# A nanobody against a CobW C-terminal domain-containing protein

An aspartate, flanked by other acidic residues on one helix, sat at the centre of the site on this CobW C-terminal domain-containing protein from Clostridiaceae. Every verdict on binding came from a predicted interface, with structures and outcomes computed rather than measured.

Target sequence: MNDIHRDHFHGIFYGRFKETPAVFSYSNSFEFKNEFTGDEIRDSILEFMNNVKKWVQKNKYFIGHLKVFAKSENNFNIWIATTGKKINVKELSGQDESNIKHIDLNITLIVFGTDEESLKSEALKNLNKSLSIDSEERNV

Starting nanobody: EVQLVESGGGLVQAGGSLRLFCAASGFDISLYSIAWLRQAPGKRREWVALIRHSGSASYADSVKDRFTISRDNAKNTVSLQMNSLKPEDTAIYFCARPIIGGYALWGQGTQVTVSS

Computed backbone of the complex, before any changes:
């Protein structure tokens, strides 16, 4: 059902004729060593997105889109998206939730002007920085 | 370009009041939580207060009932009202934008000195 969407997605930009965008698709789960609130997780996702926007702007690249969905257990769900200028936040539930130790994170990032290896490297670097794999030590 | 700038620090007598401001430029403060921290001479930086994007606030026990954090999204600022000041409140006060494990953005700080 989605083949037309994929073809349309890869080839619609006439302002950047015949350029294929770099795509970063990420799906992973994080188990934090400490408990966090929905707001702390939200703030860290926003920082990730800001760092990507900064990198894109610095290098004169162009964001097609950046979408982040995060959920935990039954209560926390957030969707954040941008096309490079404004960040749109849709907080689906659980922003006041505390005691979050686990999230499922999904990211789709499409950038024109760079290659996929560079995009993956930069995105993973910023993701690790903003969400820190060693999160137990961050509360000390 | 993206920065936080504190203001409103100064010298005040014990028992007095002071209001600090944290101004954001280059980003929309309404999207973020903002924290105040302080560092007294010879001590580690400690958390003082937090205001969430929702407007809800949290405080360290040492300042609870004396300090009030508030936000003015139209002016792109957060403020800290400090009442009943004590000499032990003497410190450099910083505003910062929190993330998991720390802070992503810091102001340069404003000095508050409380004389006895």
């Amino acid at each position: 059902m989605n083949d037309i969407h994929r073809d349309h997605f890869h080839g619609i930009f006439y302002g950047r004729f015949k350029e294929t965008p770099a795509v970063f698709s990420y799906s992973n789960s994080f188990e934090f060593k400490n408990e966090f609130t929905g707001d702390e997780i939200r703030d860290s996702i926003l920082e990730f997105m800001n760092n990507v926007k900064k990198w894109v702007q610095k290098n004169k690249y162009f964001i097609g889109h950046l979408k982040v969905f995060a959920k935990s257990e039954n209560n926390f769900n957030i969707w954040i998206a941008t096309t490079g200028k404004k960040i749109n936040v849709k907080e689906l539930s659980g922003q006041d939730e505390s005691n979050i130790k686990h999230i499922d994170l999904n990211i789709t990032l499409i950038v024109f002007g760079t290659d996929e290896e560079s995009l993956k490297s930069e995105a993973l670097k910023n993701l690790n920085k903003s969400l820190s794999i060693d999160s137990e030590e961050r509360n000390v | 370009e993206v920065q936080l700038v504190e203001s409103g620090g100064g010298l005040v007598q014990a028992g007095g009041s002071l209001r600090l401001f944290c101004a954001a430029s280059g980003f929309d403060i309404s999207l973020y939580s903002i924290a105040w921290l302080r560092q007294a001479p010879g001590k580690r930086r400690e958390w003082v207060a937090l205001i969430r994007h929702s407007g809800s606030a949290s405080y360290a026990d040492s300042v609870k009932d004396r300090f009030t954090i508030s936000r003015d999204n139209a002016k792109n600022t957060v403020s800290l009202q400090m009442n009943s000041l004590k000499p032990e409140d003497t410190a450099i006060y910083f505003c910062a934008r929190p993330i998991i494990g720390g802070y992503a953005l810091w102001g340069q700080g404003t000095q508050v000195t409380v004389s006895s």

Numbering ran sequentially along each chain, not by an antibody scheme. The aspartate, target Asp43, hydrogen-bonded to binder Ser33 in CDR1, while CDR2 and CDR3 met the helix on either side. Each round made two replacements in the parent sequence, the best design up to that point.

## Round 1: Leu31→Met + Arg97→Ser

Relative to the parent sequence, this pair was predicted to bind far worse. The backbone of Leu31 in CDR1 had hydrogen-bonded to target Arg42, and Arg97 in CDR3 had formed a salt bridge with target Glu47. The variant could not be placed reliably, leaving the cause unresolved.

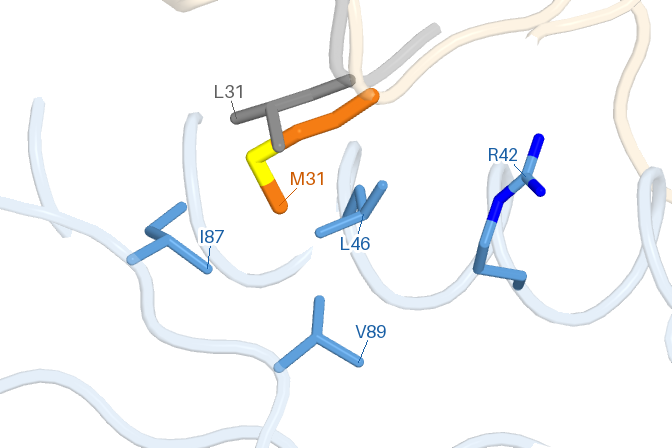
Leu31→Met, with the old side chain gray, the new one orange, and target residues including Arg42 and Leu46 blue. These views use one predicted model apiece and draw its polar contacts as dashes; some don't hold up in repeat predictions, and the text doesn't count them.

## Round 2: Tyr32→Trp + Ile99→Trp

Provided both tryptophans were present, the binder's hold was expected to loosen greatly. Tyr32 in CDR1 had rested against target Leu46 and hydrogen-bonded to Asn50, while Ile99 in CDR3 lay against target Ser44 and Glu47. No dependable complex emerged, perhaps because one or both larger rings lacked room.

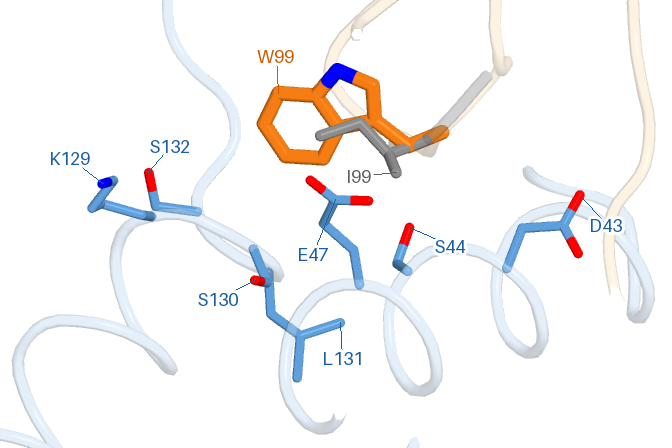
Ile99→Trp beside target Ser44, Glu47 and Ser130.

## Round 3: His53→Asn + Arg97→Lys

With these replacements, predicted affinity fell sharply. His53 in CDR2 had hydrogen-bonded to target Asp39 and Glu91 and leaned on Arg42. Lysine kept the charge at binder position 97, and asparagine could still form hydrogen bonds, yet this seemingly mild pair gave no trustworthy arrangement.

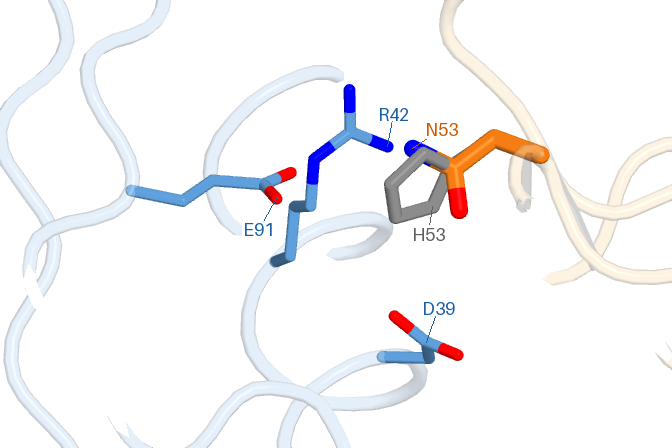
His53→Asn, overlaid on the parent's pose, near target Asp39, Arg42 and Glu91.

## Round 4: Ile99→Gly + Gly101→Phe

In this CDR3 mutant, modelled binding was greatly diminished. Glycine removed the side chain that met target Ser44 and Glu47, and phenylalanine added bulk where Gly101 had only grazed target Arg138. Moving the flexible glycine may have reshaped the loop, though the structure was too uncertain to tell.

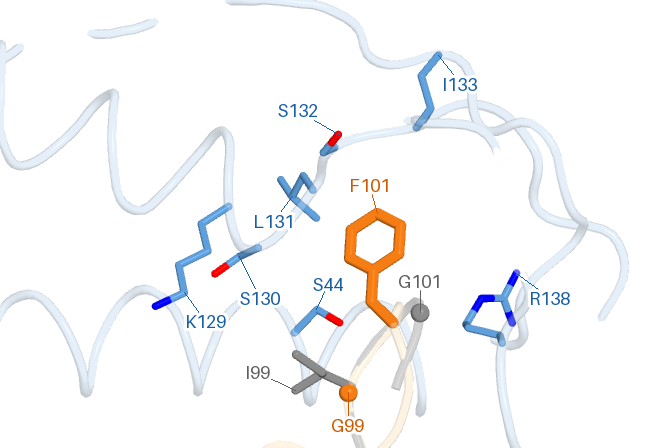
Ile99→Gly + Gly101→Phe near target Ser44, Ser130 and Arg138.

## Round 5: Tyr32→Arg + Gly101→Ser

Compared with the parent sequence, this variant was predicted to bind better, and both replacements were carried forward. Binder Arg32 gave up the bond to target Asn50 but stayed against Leu46, formed salt bridges with Asp43 and Glu47, and hydrogen-bonded to the Asp43 backbone. Binder Ser101 bonded to the backbone of target Lys129.

Elsewhere, binder Ser33 added a backbone bond to target Asp43 and binder Ile99 reached target Ser130, while binder His53 lost its bond to target Glu91. A positive charge plausibly suited the acidic helix, but the new serine could also have contributed.

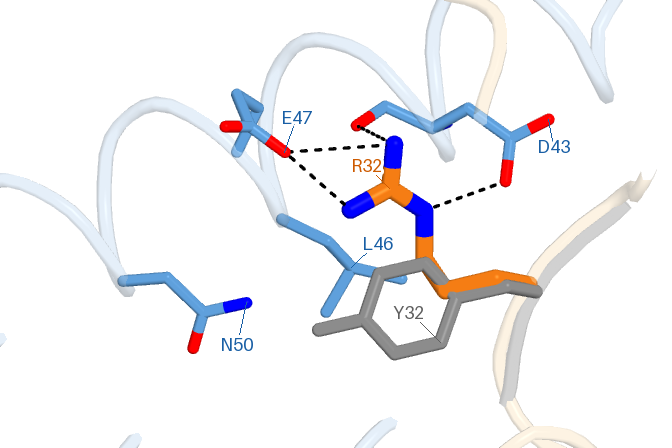
Tyr32→Arg among target Asp43, Leu46, Glu47 and Asn50.

## Round 6: Ser33→Asn + Pro98→Ala

Once these changes were present, the binder's grip was expected to weaken severely. Ser33 had held target Asp43 through both side chain and backbone, whereas Pro98 in CDR3 scarcely met it. Without a reliable pose, crowding by asparagine and loss of proline's stiffness both remained possible causes.

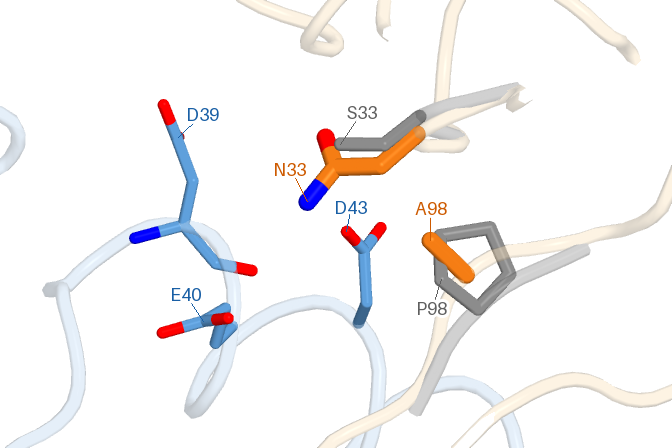
Ser33→Asn + Pro98→Ala, overlaid on the parent's pose, near target Asp39, Glu40 and Asp43.

## Round 7: Arg32→Tyr + Ser33→Thr

With this pair, computed affinity dropped steeply. Binder Tyr32 recovered the bond to target Asn50 but could not replace the salt bridges to Asp43 and Glu47. Thr33 kept serine's bonds to target Asp43, which suggested the lost charge as a cause without excluding threonine's extra methyl group.

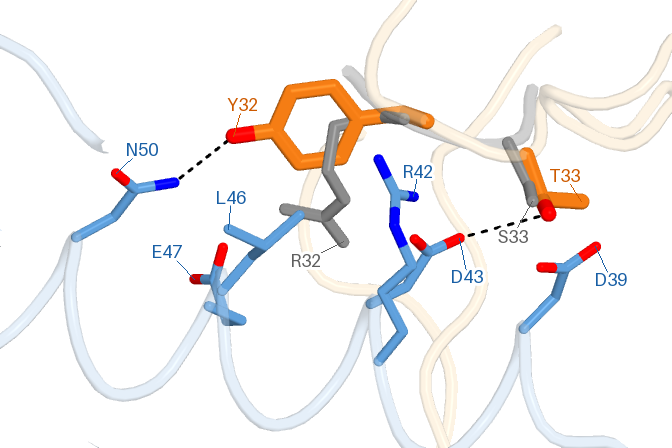
Arg32→Tyr + Ser33→Thr facing target Asp43, Leu46, Glu47 and Asn50.

## Round 8: His53→Tyr + Ser101→Arg

This mutant's predicted binding was much reduced. His53 had engaged target Asp39 and Arg42, and Ser101 the backbone of target Lys129. Both replacements were larger and may have fitted poorly, but no convincing complex was available to show it.

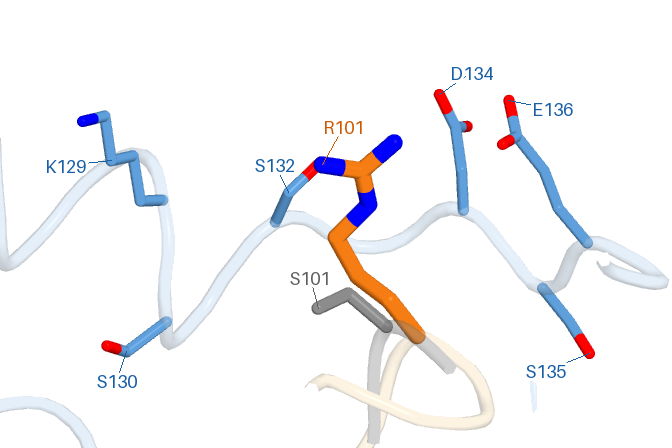
Ser101→Arg near target Lys129, Ser130 and Ser132.

## Round 9: Ser33→Glu + Ile100→Asp

Relative to the parent sequence, this design was predicted to bind far more weakly. Ile100 in CDR3 had filled a largely hydrophobic pocket that included target Phe32, Phe36, Ile41 and Leu131. The new pose was uncertain, but burying aspartate there would probably be costly, as would placing glutamate beside target Asp43.

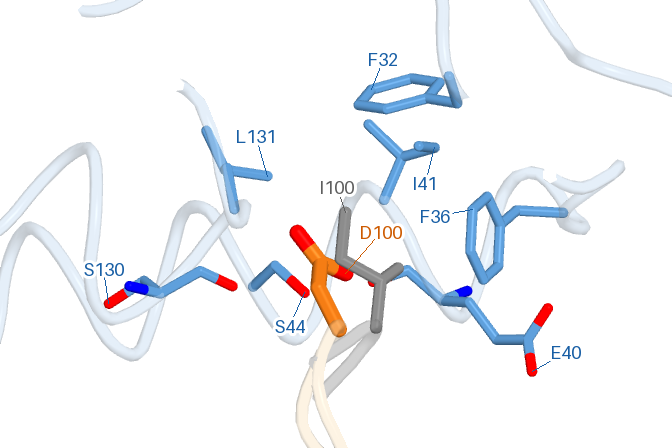
Ile100→Asp, overlaid on the parent's pose, among target Phe32, Phe36, Ile41 and Leu131.

## Round 10: Arg32→Tyr + Ser101→Asn

Provided both replacements were made, the hold on the target was expected to loosen. Tyrosine again traded the salt bridges for a bond to target Asn50. Binder Asn101 rested on target Ser132 without bonding to Lys129, and binder Ile99 lost contact with target Ser130. Losses in either loop could have explained the decline.

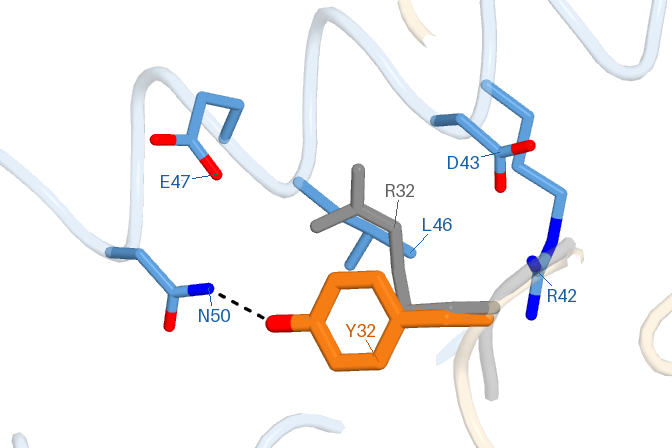
Arg32→Tyr beside target Asp43, Leu46, Glu47 and Asn50.

## Round 11: Ser33→Gln + Ile99→Val

With these changes, modelled affinity fell a long way. Glutamine lengthened the side chain facing target Asp43, and valine shortened the one against target Ser44, Glu47 and Ser130. Either might have spoiled a close fit, though the new contacts could not be established.

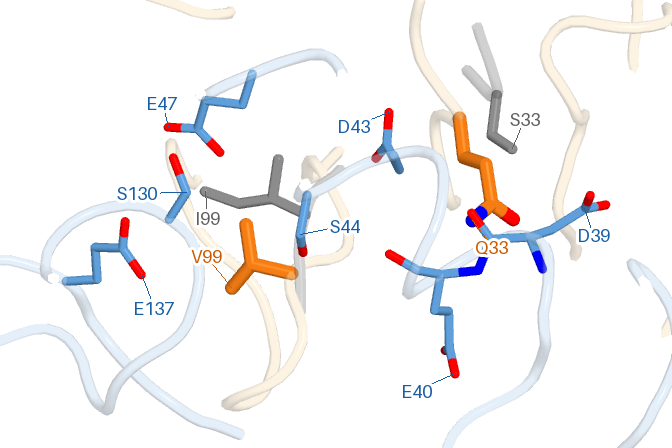
Ser33→Gln + Ile99→Val near target Asp43, Ser44, Glu47 and Ser130.

## Round 12: Ser54→Lys + Arg97→Asn

In this mutant, predicted binding was enhanced, and it became the parent sequence. Ser54 in CDR2 had only brushed target Asp39, whereas the longer, positive lysine formed salt bridges with target Glu91 and Asp96. Binder position 97 exchanged its salt bridge with target Glu47 for a hydrogen bond to Asp43.

Binder Arg32 lost its salt bridge and hydrogen bond to that aspartate, and the side chain of binder Ser33 switched to target Asp39. Binder Ile99 now touched target Asp43, and binder Ser101 paired backbone to backbone with target Ser130. Positive charge seemed better distributed, although neither replacement was tested alone.

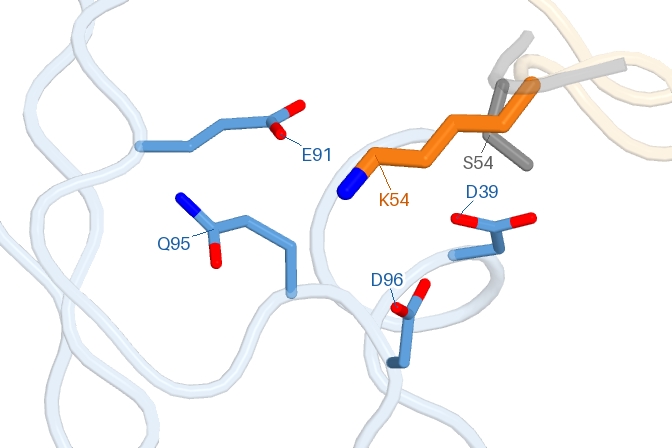
Ser54→Lys with target Asp39, Glu91 and Asp96.

## Round 13: Leu31→Ile + Ile100→Phe

Against the parent sequence, this pair was predicted to bind much worse. Leu31 had bonded to target Arg42 through its backbone, while Ile100 occupied the hydrophobic pocket. No credible pose was found. Phenylalanine may have been too bulky, although the altered branching at position 31 could also have mattered.

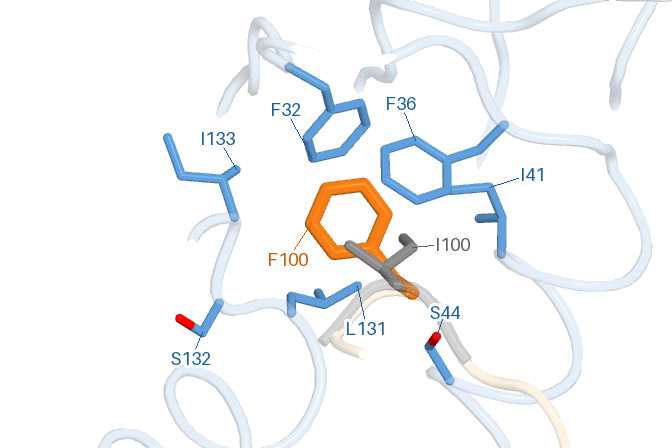
Ile100→Phe among target Phe32, Phe36, Ile41 and Leu131.

## Round 14: Ser33→Ala + Ala104→Tyr

When both were present, the binder's hold was expected to slacken greatly. Ala33 kept the backbone bond to target Asp43 but lacked the hydroxyl for Asp39. Tyr104 in CDR3 gained a bond to target Glu47, yet binder Ile99 lost its packing against target Ser130, and binder Ser101 its bonds there. The new contacts apparently did not repay these losses.

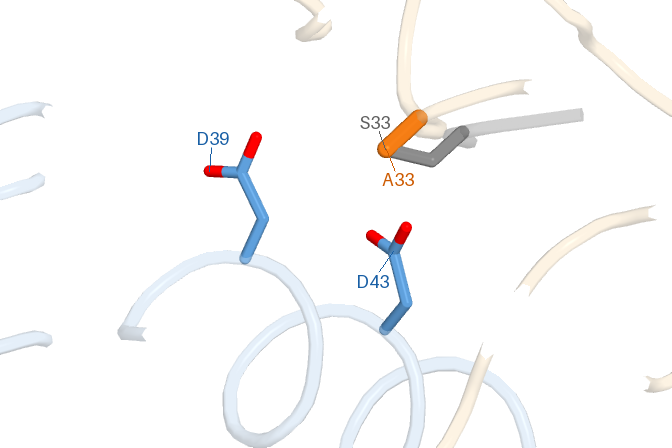
Ser33→Ala beside target Asp39 and Asp43.

## Round 15: Arg32→Phe + Ser101→Arg

With this pair, predicted affinity declined sharply. Binder Phe32 still lay against target Asp43 and Leu46 but could form no salt bridge with Glu47. Binder Arg101 took over that bridge, at the expense of serine's bonds to target Lys129 and Ser130. Net charge was unchanged, suggesting that placement and fit mattered.

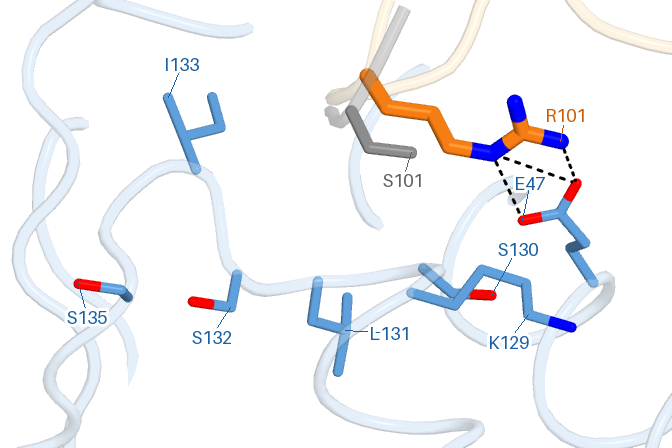
Ser101→Arg near target Glu47, Lys129 and Ser130.

## Round 16: Arg32→Gln + Leu105→Trp

This mutant's computed binding was greatly diminished. Glutamine removed the charge paired with target Glu47, and tryptophan enlarged a CDR3 position that had hardly reached that residue. The complex was too poorly defined to separate their effects.

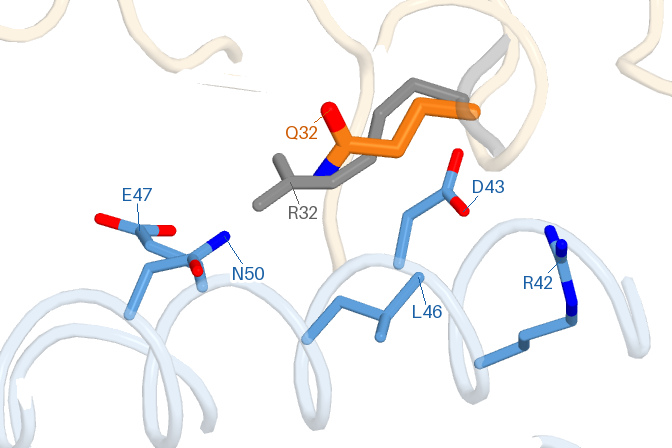
Arg32→Gln facing target Asp43, Leu46 and Glu47.

## What the predictions favored

The best design came from round 12 and carried Tyr32→Arg + Ser54→Lys + Arg97→Asn + Gly101→Ser. It was predicted to bind far better than the starting nanobody, with moderate confidence in its interface.

Final sequence: EVQLVESGGGLVQAGGSLRLFCAASGFDISLRSIAWLRQAPGKRREWVALIRHKGSASYADSVKDRFTISRDNAKNTVSLQMNSLKPEDTAIYFCANPIISGYALWGQGTQVTVSS

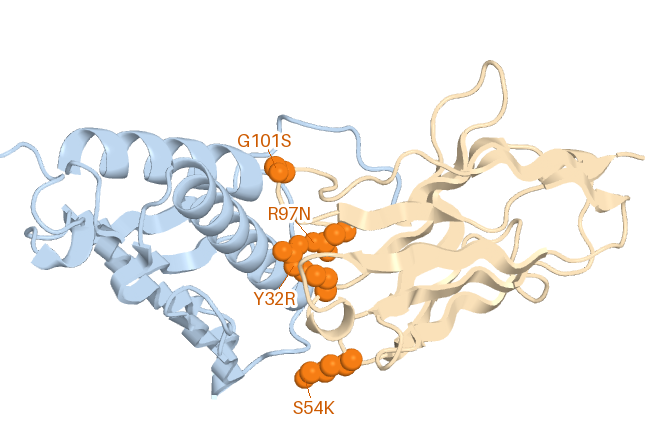
The final complex, with the target pale blue, the binder pale orange and the changed side chains as orange spheres.

The predictions favored a hydrophobic anchor surrounded by well-placed polar groups. Binder Ile100 filled the pocket of target Phe32, Phe36, Ile41 and Leu131, with binder Ile99 packed alongside. Long positive side chains suited binder position 32, facing target Glu47, and position 54, facing target Glu91 and Asp96. Small polar residues supplied hydrogen bonds: binder Ser33 and Asn97 around target Asp43, and binder Ser101 to the backbone of target Lys129 and Ser130. Binder His53 and the Leu31 backbone held target Arg42.

The predictions disfavored variants that neutralized binder position 32, replaced Ser33, His53 or either isoleucine, or enlarged Ser101. Because replacements always came in pairs, these preferences for individual positions remained inferences.